# Side-chain swaps in a nanobody against a SmpA/OmlA domain lipoprotein

The binder covers a surface of loops, flanked by helix and strand, on a SmpA/OmlA domain-containing lipoprotein from Bacillales. The patch mixes acidic and basic side chains with a few nonpolar ones. All structures and binding outcomes here come from computation, not experiment.

Target sequence: MKAWVKLLFTLVLVFSLTACDKAFDGEKWSENPEERGSMMGSLQKKHELKGMTEDEIVELLGEPSSKQEEEEERQFVYYLGRASLGVDDSLLRLYFSEDGIVESYRITND

Starting nanobody (VHH): DVQLQESGGGLVQAGGSLRLSCAASGSISSLNAMGWWRQAPGKEREFVARIDKSGKTILADSVKGRFTISIDSAENTLALQMNRLKPEDTAVYYCFAIGSDSYWGQGTQVTVSS

This is the structural model for those sequences.
Amino acid sequence: MKAWVKLLFTLVLVFSLTACDKAFDGEKWSENPEERGSMMGSLQKKHELKGMTEDEIVELLGEPSSKQEEEEERQFVYYLGRASLGVDDSLLRLYFSEDGIVESYRITND
Amino acid sequence: DVQLQESGGGLVQAGGSLRLSCAASGSISSLNAMGWWRQAPGKEREFVARIDKSGKTILADSVKGRFTISIDSAENTLALQMNRLKPEDTAVYYCFAIGSDSYWGQGTQVTVSS
Repeated sequence: MKAWVKLLFTLVLVFSLTACDKAFDGEKWSENPEERGSMMGSLQKKHELKGMTEDEIVELLGEPSSKQEEEEERQFVYYLGRASLGVDDSLLRLYFSEDGIVESYRITND
Repeated sequence: DVQLQESGGGLVQAGGSLRLSCAASGSISSLNAMGWWRQAPGKEREFVARIDKSGKTILADSVKGRFTISIDSAENTLALQMNRLKPEDTAVYYCFAIGSDSYWGQGTQVTVSS
């Protein structure tokens, strides 16, 4: 094997690892909660979550892991899997307006 | 695959009116809702209005009573009637559509002069 062929193989392998985001699939999202974090890139590319209703979010992502209702912060929380080091959970938080529309969302580690 | 094309933007004096249109083409039978977002310079995009297949509408609080959203079913065209415009309504207005995927138009500029 020539050295430049090994270098090309190594570069392809590293490039493949950096492109490991999984395609979003509602069935896999539902069945494999631990893999949800890997689908977030694809999910955000395909869907603008801002502007969706609560019912549309449930149709897309299923029932949330928990719901929080504070006076002015209504939110759905989705478990995305363990954060790096495996100590904290990675969570998707969707914040709803009083009209029931996703106004913002963020990924947090708790 | 869905394509969205906005039109009807422009310059208008405060208190005036504009009507935006969004023509939808492609696989439009699979859409569940259409609507409008807007983005002012230096700000995040904000929700304006949406309408679903059943004709049910949701409008942002900042535009309720001033804006009306509708669909022209004959032309597959979404409309936003904007009345009593304020300088704060100045933004690029984006058509969006929700179905199996989400789709965005290119945007149309609305400028409200004081």

Residues are numbered sequentially along each chain, not by an antibody scheme. Every swap is in the binder, and target residues are marked as such.

At the start, the binder's third complementarity-determining region (CDR3) lies along target K46, H47 and E48. In CDR2, R50 forms a salt bridge with target E56. Framework residues also take part: W37 rests on target K50 and G51, F47 on target I101 and W104 on target E48, while E44 and K64 pair with target K50 and D99, respectively.

## 1. L59->H/D101->H/S102->N

L59 in CDR2 grazes target D99, and D101 in CDR3 grazes target K46 and H47. S102 rests on target H47 and hydrogen-bonds to the backbone of target K46 and E48. The variant is predicted to bind worse than the starting design. No reliable pose emerges, and the loss cannot be assigned to any one swap.

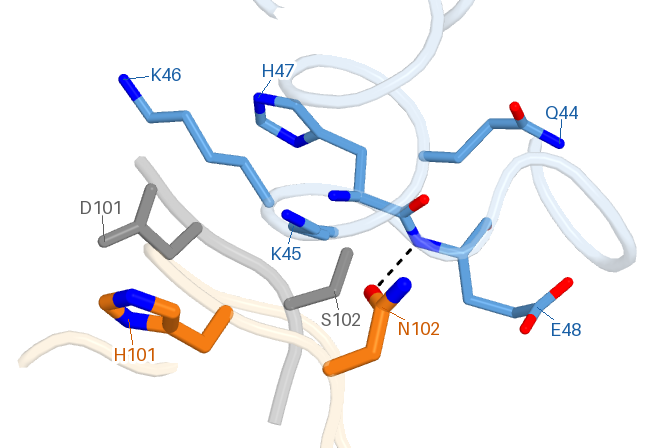
S102->N and D101->H near target K46, H47 and E48, with old side chains in gray, new ones in orange and target residues in blue. These views use one predicted model apiece and draw its polar contacts as dashes; the description keeps to bonds found in a majority of the models.

## 2. D101->E

Alone this time, D101 is lengthened by a methylene group from its position at the fringe of target K46 and H47. The swap is predicted to improve binding greatly, and it is carried forward. E101 packs against target K46. Glutamate may fit beside this lysine more comfortably than aspartate, although the contact hardly explains so large a gain.

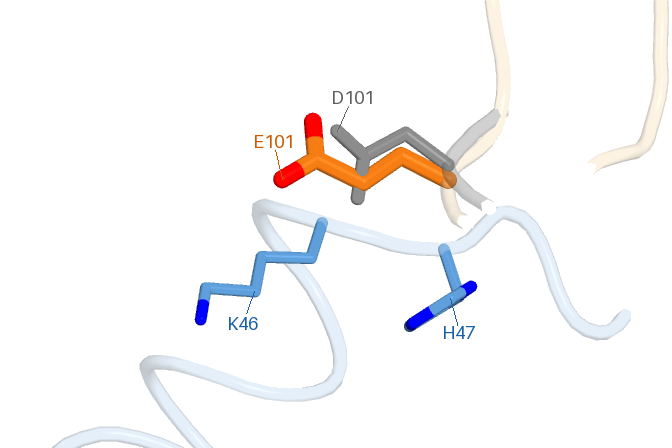
D101->E beside target K46 and H47.

## 3. R50->Y

R50 in CDR2 hydrogen-bonds to the backbone of target G51, in addition to its salt bridge with target E56. With tyrosine here, the variant scores far below the best design so far. The model finds no dependable pose, probably because a rigid, neutral ring cannot replace arginine's charge pairing.

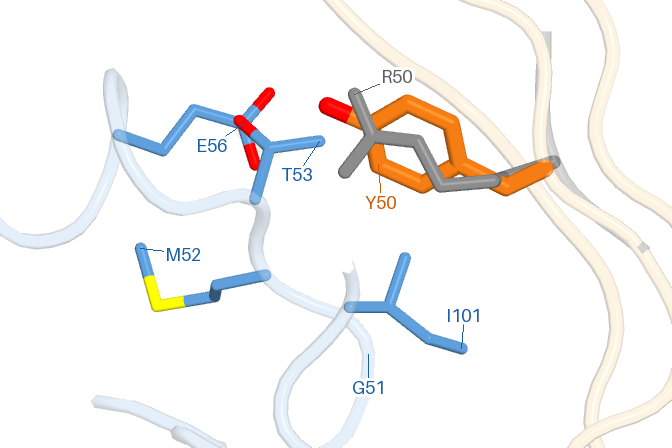
R50->Y laid onto the earlier design's pose, near target G51, M52 and E56.

## 4. I98->W

I98 in CDR3 leans on target M52. The tryptophan variant is predicted to bind better and becomes the best design so far. W98 lies against target G51. Glycine leaves the backbone exposed, and a broad, flat indole plausibly covers it better than a branched aliphatic group.

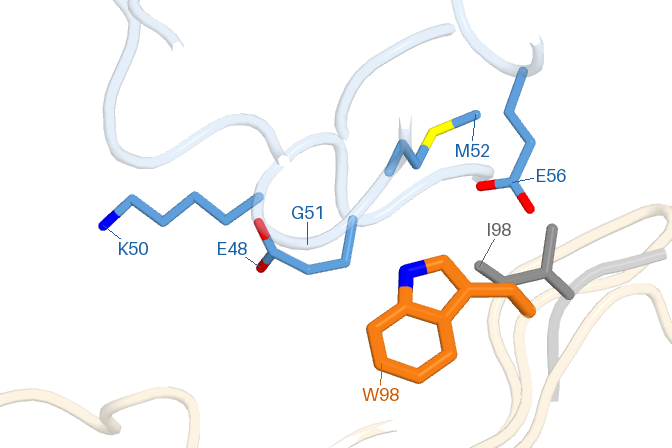
I98->W among target E48, K50, G51 and M52.

## 5. N32->I

N32 in CDR1 makes only glancing contact with target E56. Isoleucine leaves predicted binding about the same and is not kept. I32 packs against target E56, and E101 regains its contact with target K46, which had lapsed in the W98 design. Closer packing on an acidic residue appears to bring little by itself.

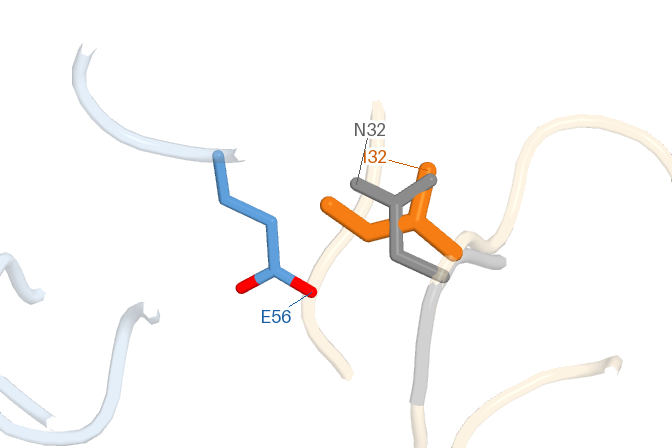
N32->I next to target E56.

## 6. S100->P

S100 in CDR3 only brushes target H47. The proline variant scores about level with the best design so far, so serine stays. P100 remains just as peripheral, suggesting that the loop tolerates a stiffer backbone and has little need of the hydroxyl.

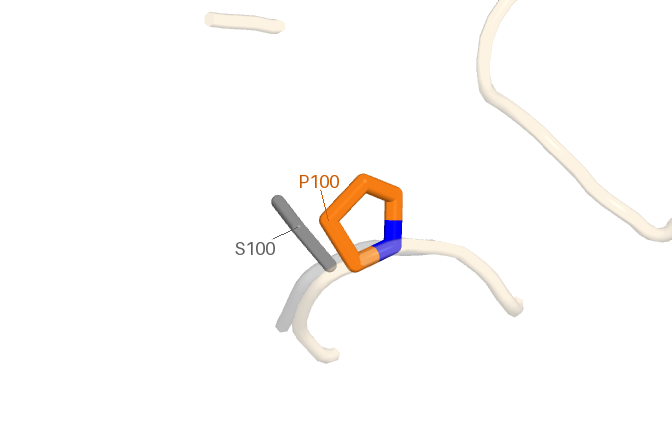
S100->P, with no target residue close enough to be drawn.

## 7. R50->L/L59->R/S102->N

R50 engages target G51 and E56, L59 skims target D99, and S102 runs along target K46, H47 and E48. Together the swaps are predicted to impair binding severely. No trustworthy pose remains. Leucine can form neither a salt bridge nor a side-chain hydrogen bond, making position 50 a likely cause, but the other swaps may contribute.

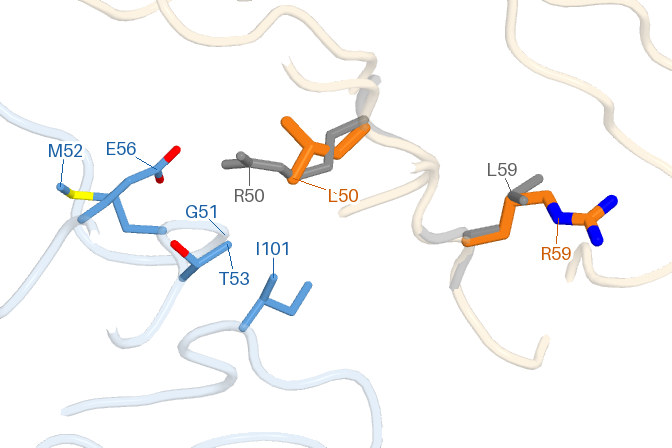
R50->L and L59->R laid onto the earlier design's pose, near target G51, T53, E56 and I101.

## 8. W98->N

The ring of W98, which covers target G51, gives way to a small amide. This variant scores below the best design so far. N98 hardly reaches target M52, and binder F96 loses its packing on target E48, although E101 again meets target K46. Bulk at position 98 seems to help seat this part of CDR3.

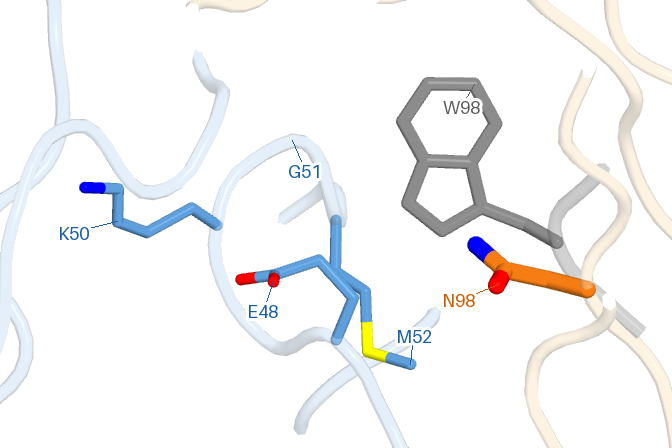
W98->N near target E48, K50, G51 and M52.

## 9. I58->Y/L59->H/W98->T

In CDR2, I58 sits against target D99 and I101, and L59 just reaches target D99. W98 rests on target G51. The variant is predicted to bind far worse.

The pose shifts. Y58 extends its packing to target T53, H59 forms a backbone hydrogen bond to target D99, and binder E44 makes a salt bridge with target K50. In CDR3, however, T98 has no stable contact, F96 leaves target E48, and S102 loses its backbone bond to target K46. The new contacts apparently cannot make up for a loosened CDR3, though no single swap can be blamed.

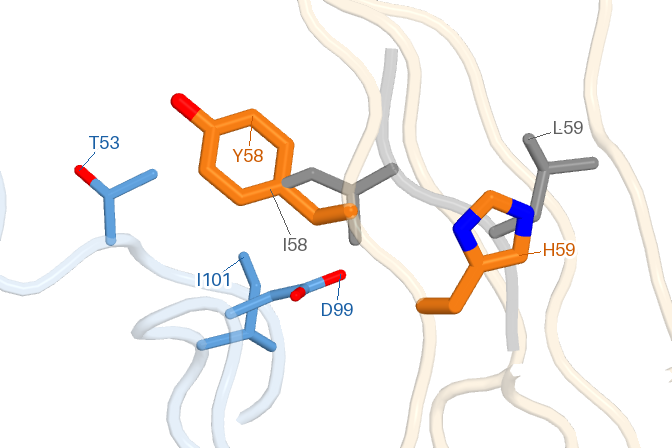
I58->Y and L59->H beside target T53, D99 and I101.

## 10. R50->F

Phenylalanine replaces the arginine that bonds to target G51 and E56. Predicted binding is far worse. As with tyrosine, no credible pose is found, which again suggests that aromatic bulk is no substitute for a charged hydrogen-bond donor here.

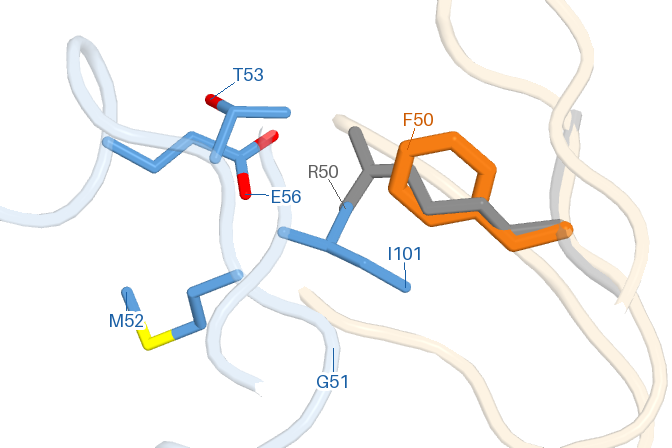
R50->F laid onto the earlier design's pose, near target G51, M52 and E56.

## 11. R50->K

This swap retains the positive charge with which R50 faces target G51 and E56. The variant is predicted to bind worse. K50 of the binder preserves the hydrogen bond and the salt bridge, so the contacts do not explain the drop. Arginine's longer reach and planar guanidinium may span these partners with better geometry.

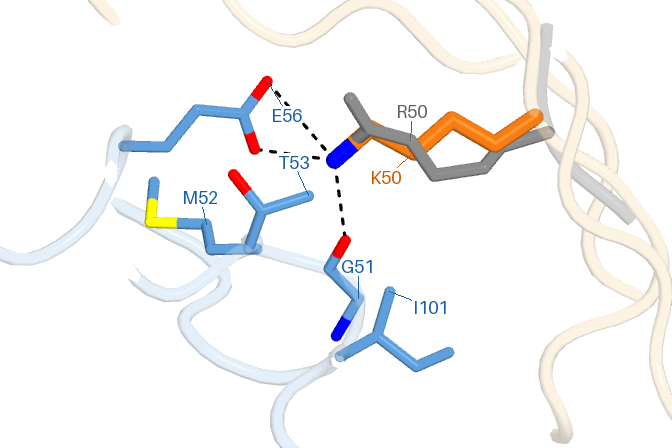
R50->K near target G51, T53 and E56.

## 12. N32->P

N32, at the margin of target E56, becomes proline. The variant scores about the same as the best design so far and is set aside. P32 stays marginal, while E101 recovers its packing on target K46. Position 32 seems tolerant of quite different side chains.

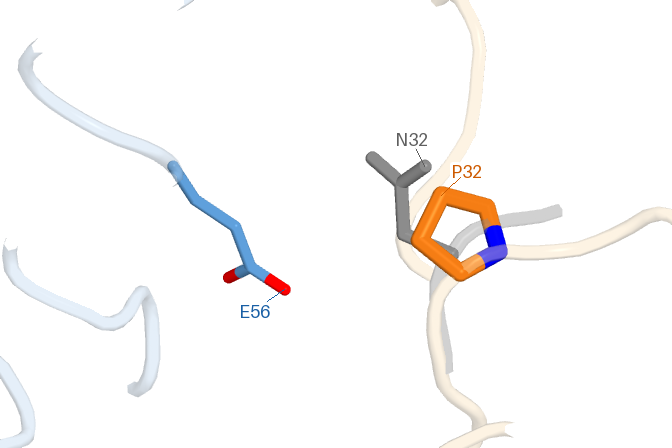
N32->P next to target E56.

## 13. I58->Q/W98->M/S100->D

I58 contacts target D99 and I101, W98 covers target G51, and S100 lies at the edge of target H47. The combination is predicted to impair binding sharply.

Q58 trades its packing for a hydrogen bond to the backbone of target D99. M98 rests on target M52, as isoleucine did, and D100 only skirts target K46 and H47. Binder D61 also comes close to the like-charged target E98. Lost packing and charge repulsion could both matter, but their shares cannot be separated.

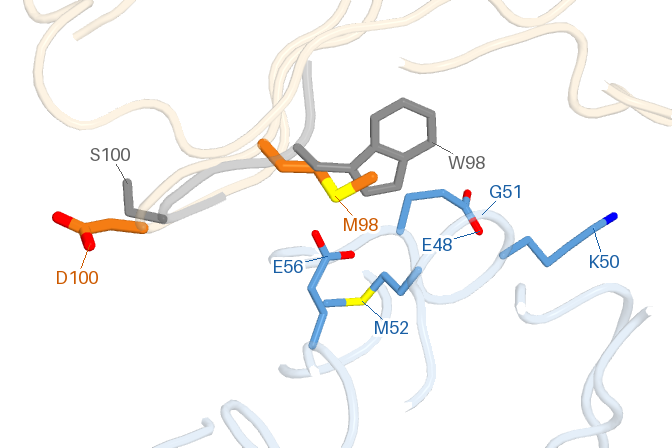
W98->M and S100->D near target E48, K50, G51 and M52.

## 14. N32->I/F96->M/S100->P

F96 in CDR3 packs on target E48, while N32 and S100 lightly touch target E56 and H47, respectively. The variant is predicted to bind better, and all three swaps are carried forward.

I32 packs on target E56, M96 keeps the contact with target E48, and P100 stays peripheral. W98 gains a hydrogen bond to the backbone of target E48, and E101 packs on target K46. Flexible methionine may let CDR3 settle more closely. The other two swaps were neutral individually, but F96->M is never tested alone, so the credit belongs to the combination.

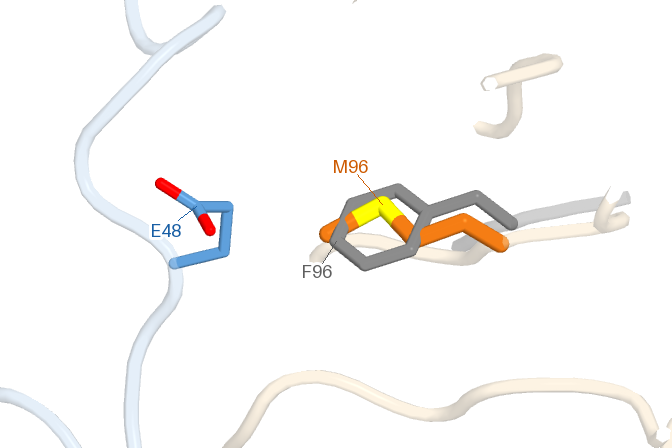
F96->M against target E48.

## 15. S102->T

S102 lies on target H47, bonding backbone to backbone with target K46 and also to the backbone of target E48. Threonine leaves predicted binding essentially unchanged and is not adopted. T102 preserves these interactions and adds packing on target E48. The shared hydroxyl and backbone probably matter more than the extra methyl group.

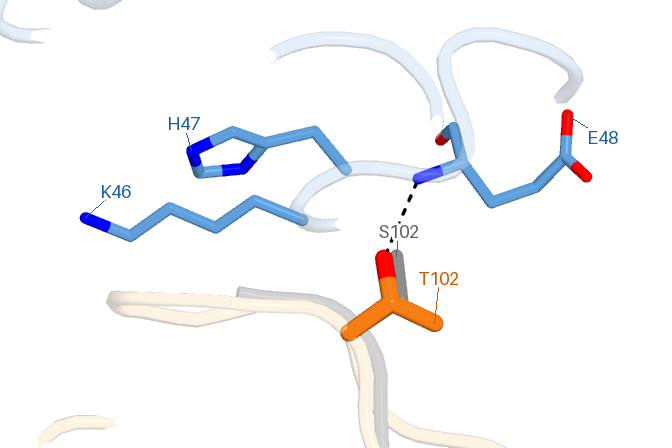
S102->T beside target K46, H47 and E48, with the old binder laid onto the new pose.

## 16. E101->G

The side chain of E101, which rests on target K46, is removed altogether. The variant scores on a par with the best design so far, and glutamate stays. G101 only grazes target K46 and H47, so neither the charge nor the packing appears essential in this background. The earlier gain from D101->E may owe more to removing aspartate, or later swaps may have made glutamate dispensable.

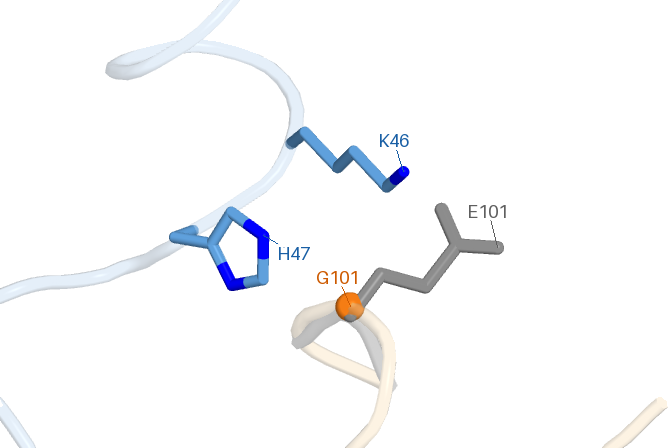
E101->G beside target K46 and H47.

## 17. R50->K/I58->M/L59->I

All three swaps fall in CDR2, where R50 bonds to target G51 and E56, I58 lies on target D99 and I101, and L59 brushes target D99. The variant scores far below the best design so far.

Lysine keeps the polar interactions, M58 packs on target T53 and I101 but leaves target D99, and I59 remains marginal. W98 loses a hydrogen bond to the backbone of target K50. R50->K was unfavorable alone and likely accounts for part of the loss.

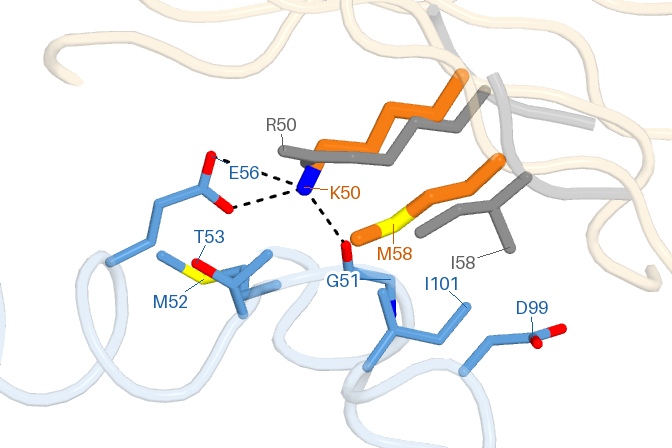
R50->K and I58->M among target G51, T53, E56, D99 and I101.

## The best design and what the target favors

The best design overall is variant 14, which carries N32->I/F96->M/I98->W/S100->P/D101->E. It is predicted to bind far better than the starting nanobody, with a confidently modelled interface.

Final sequence: DVQLQESGGGLVQAGGSLRLSCAASGSISSLIAMGWWRQAPGKEREFVARIDKSGKTILADSVKGRFTISIDSAENTLALQMNRLKPEDTAVYYCMAWGPESYWGQGTQVTVSS

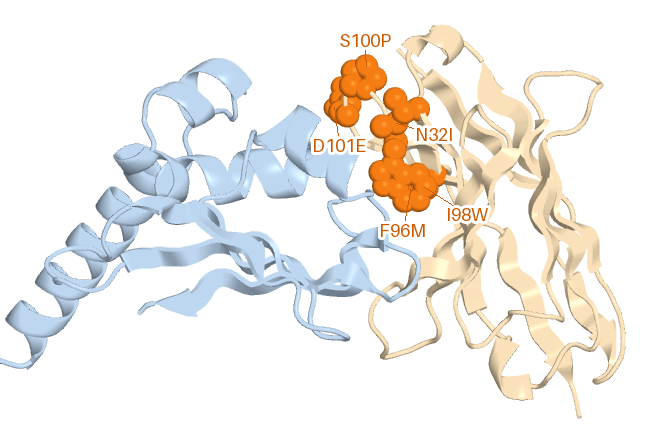
The whole final complex, with the target in pale blue, the binder in pale orange and side chains that differ from the start as orange spheres.

The predictions favor a binder that grips the exposed backbone of the target from K46 to G51 and answers the charge of target E56. Arginine at binder position 50 serves both needs. Position 98 favors tryptophan, which in the final model covers target G51 and M52 and hydrogen-bonds to the backbone of target E48 and K50. Position 102 accepts a small hydroxyl residue, serine or threonine.

Around these, methionine at 96 packs on target E48, with support from framework W37 and W104. Binder F47 and I58 give target I101 nonpolar partners, and K64 pairs with target D99. Position 101 does better with glutamate than aspartate, although glycine serves equally well in the final background. Positions 32 and 100 tolerate the swaps tested singly.

The predictions argue against replacing R50, whether by an aromatic residue or even lysine, and against shrinking W98. Changes to I58 or L59, and asparagine at 102, appear only in combinations that fare worse, so they call for caution although their individual effects are unknown.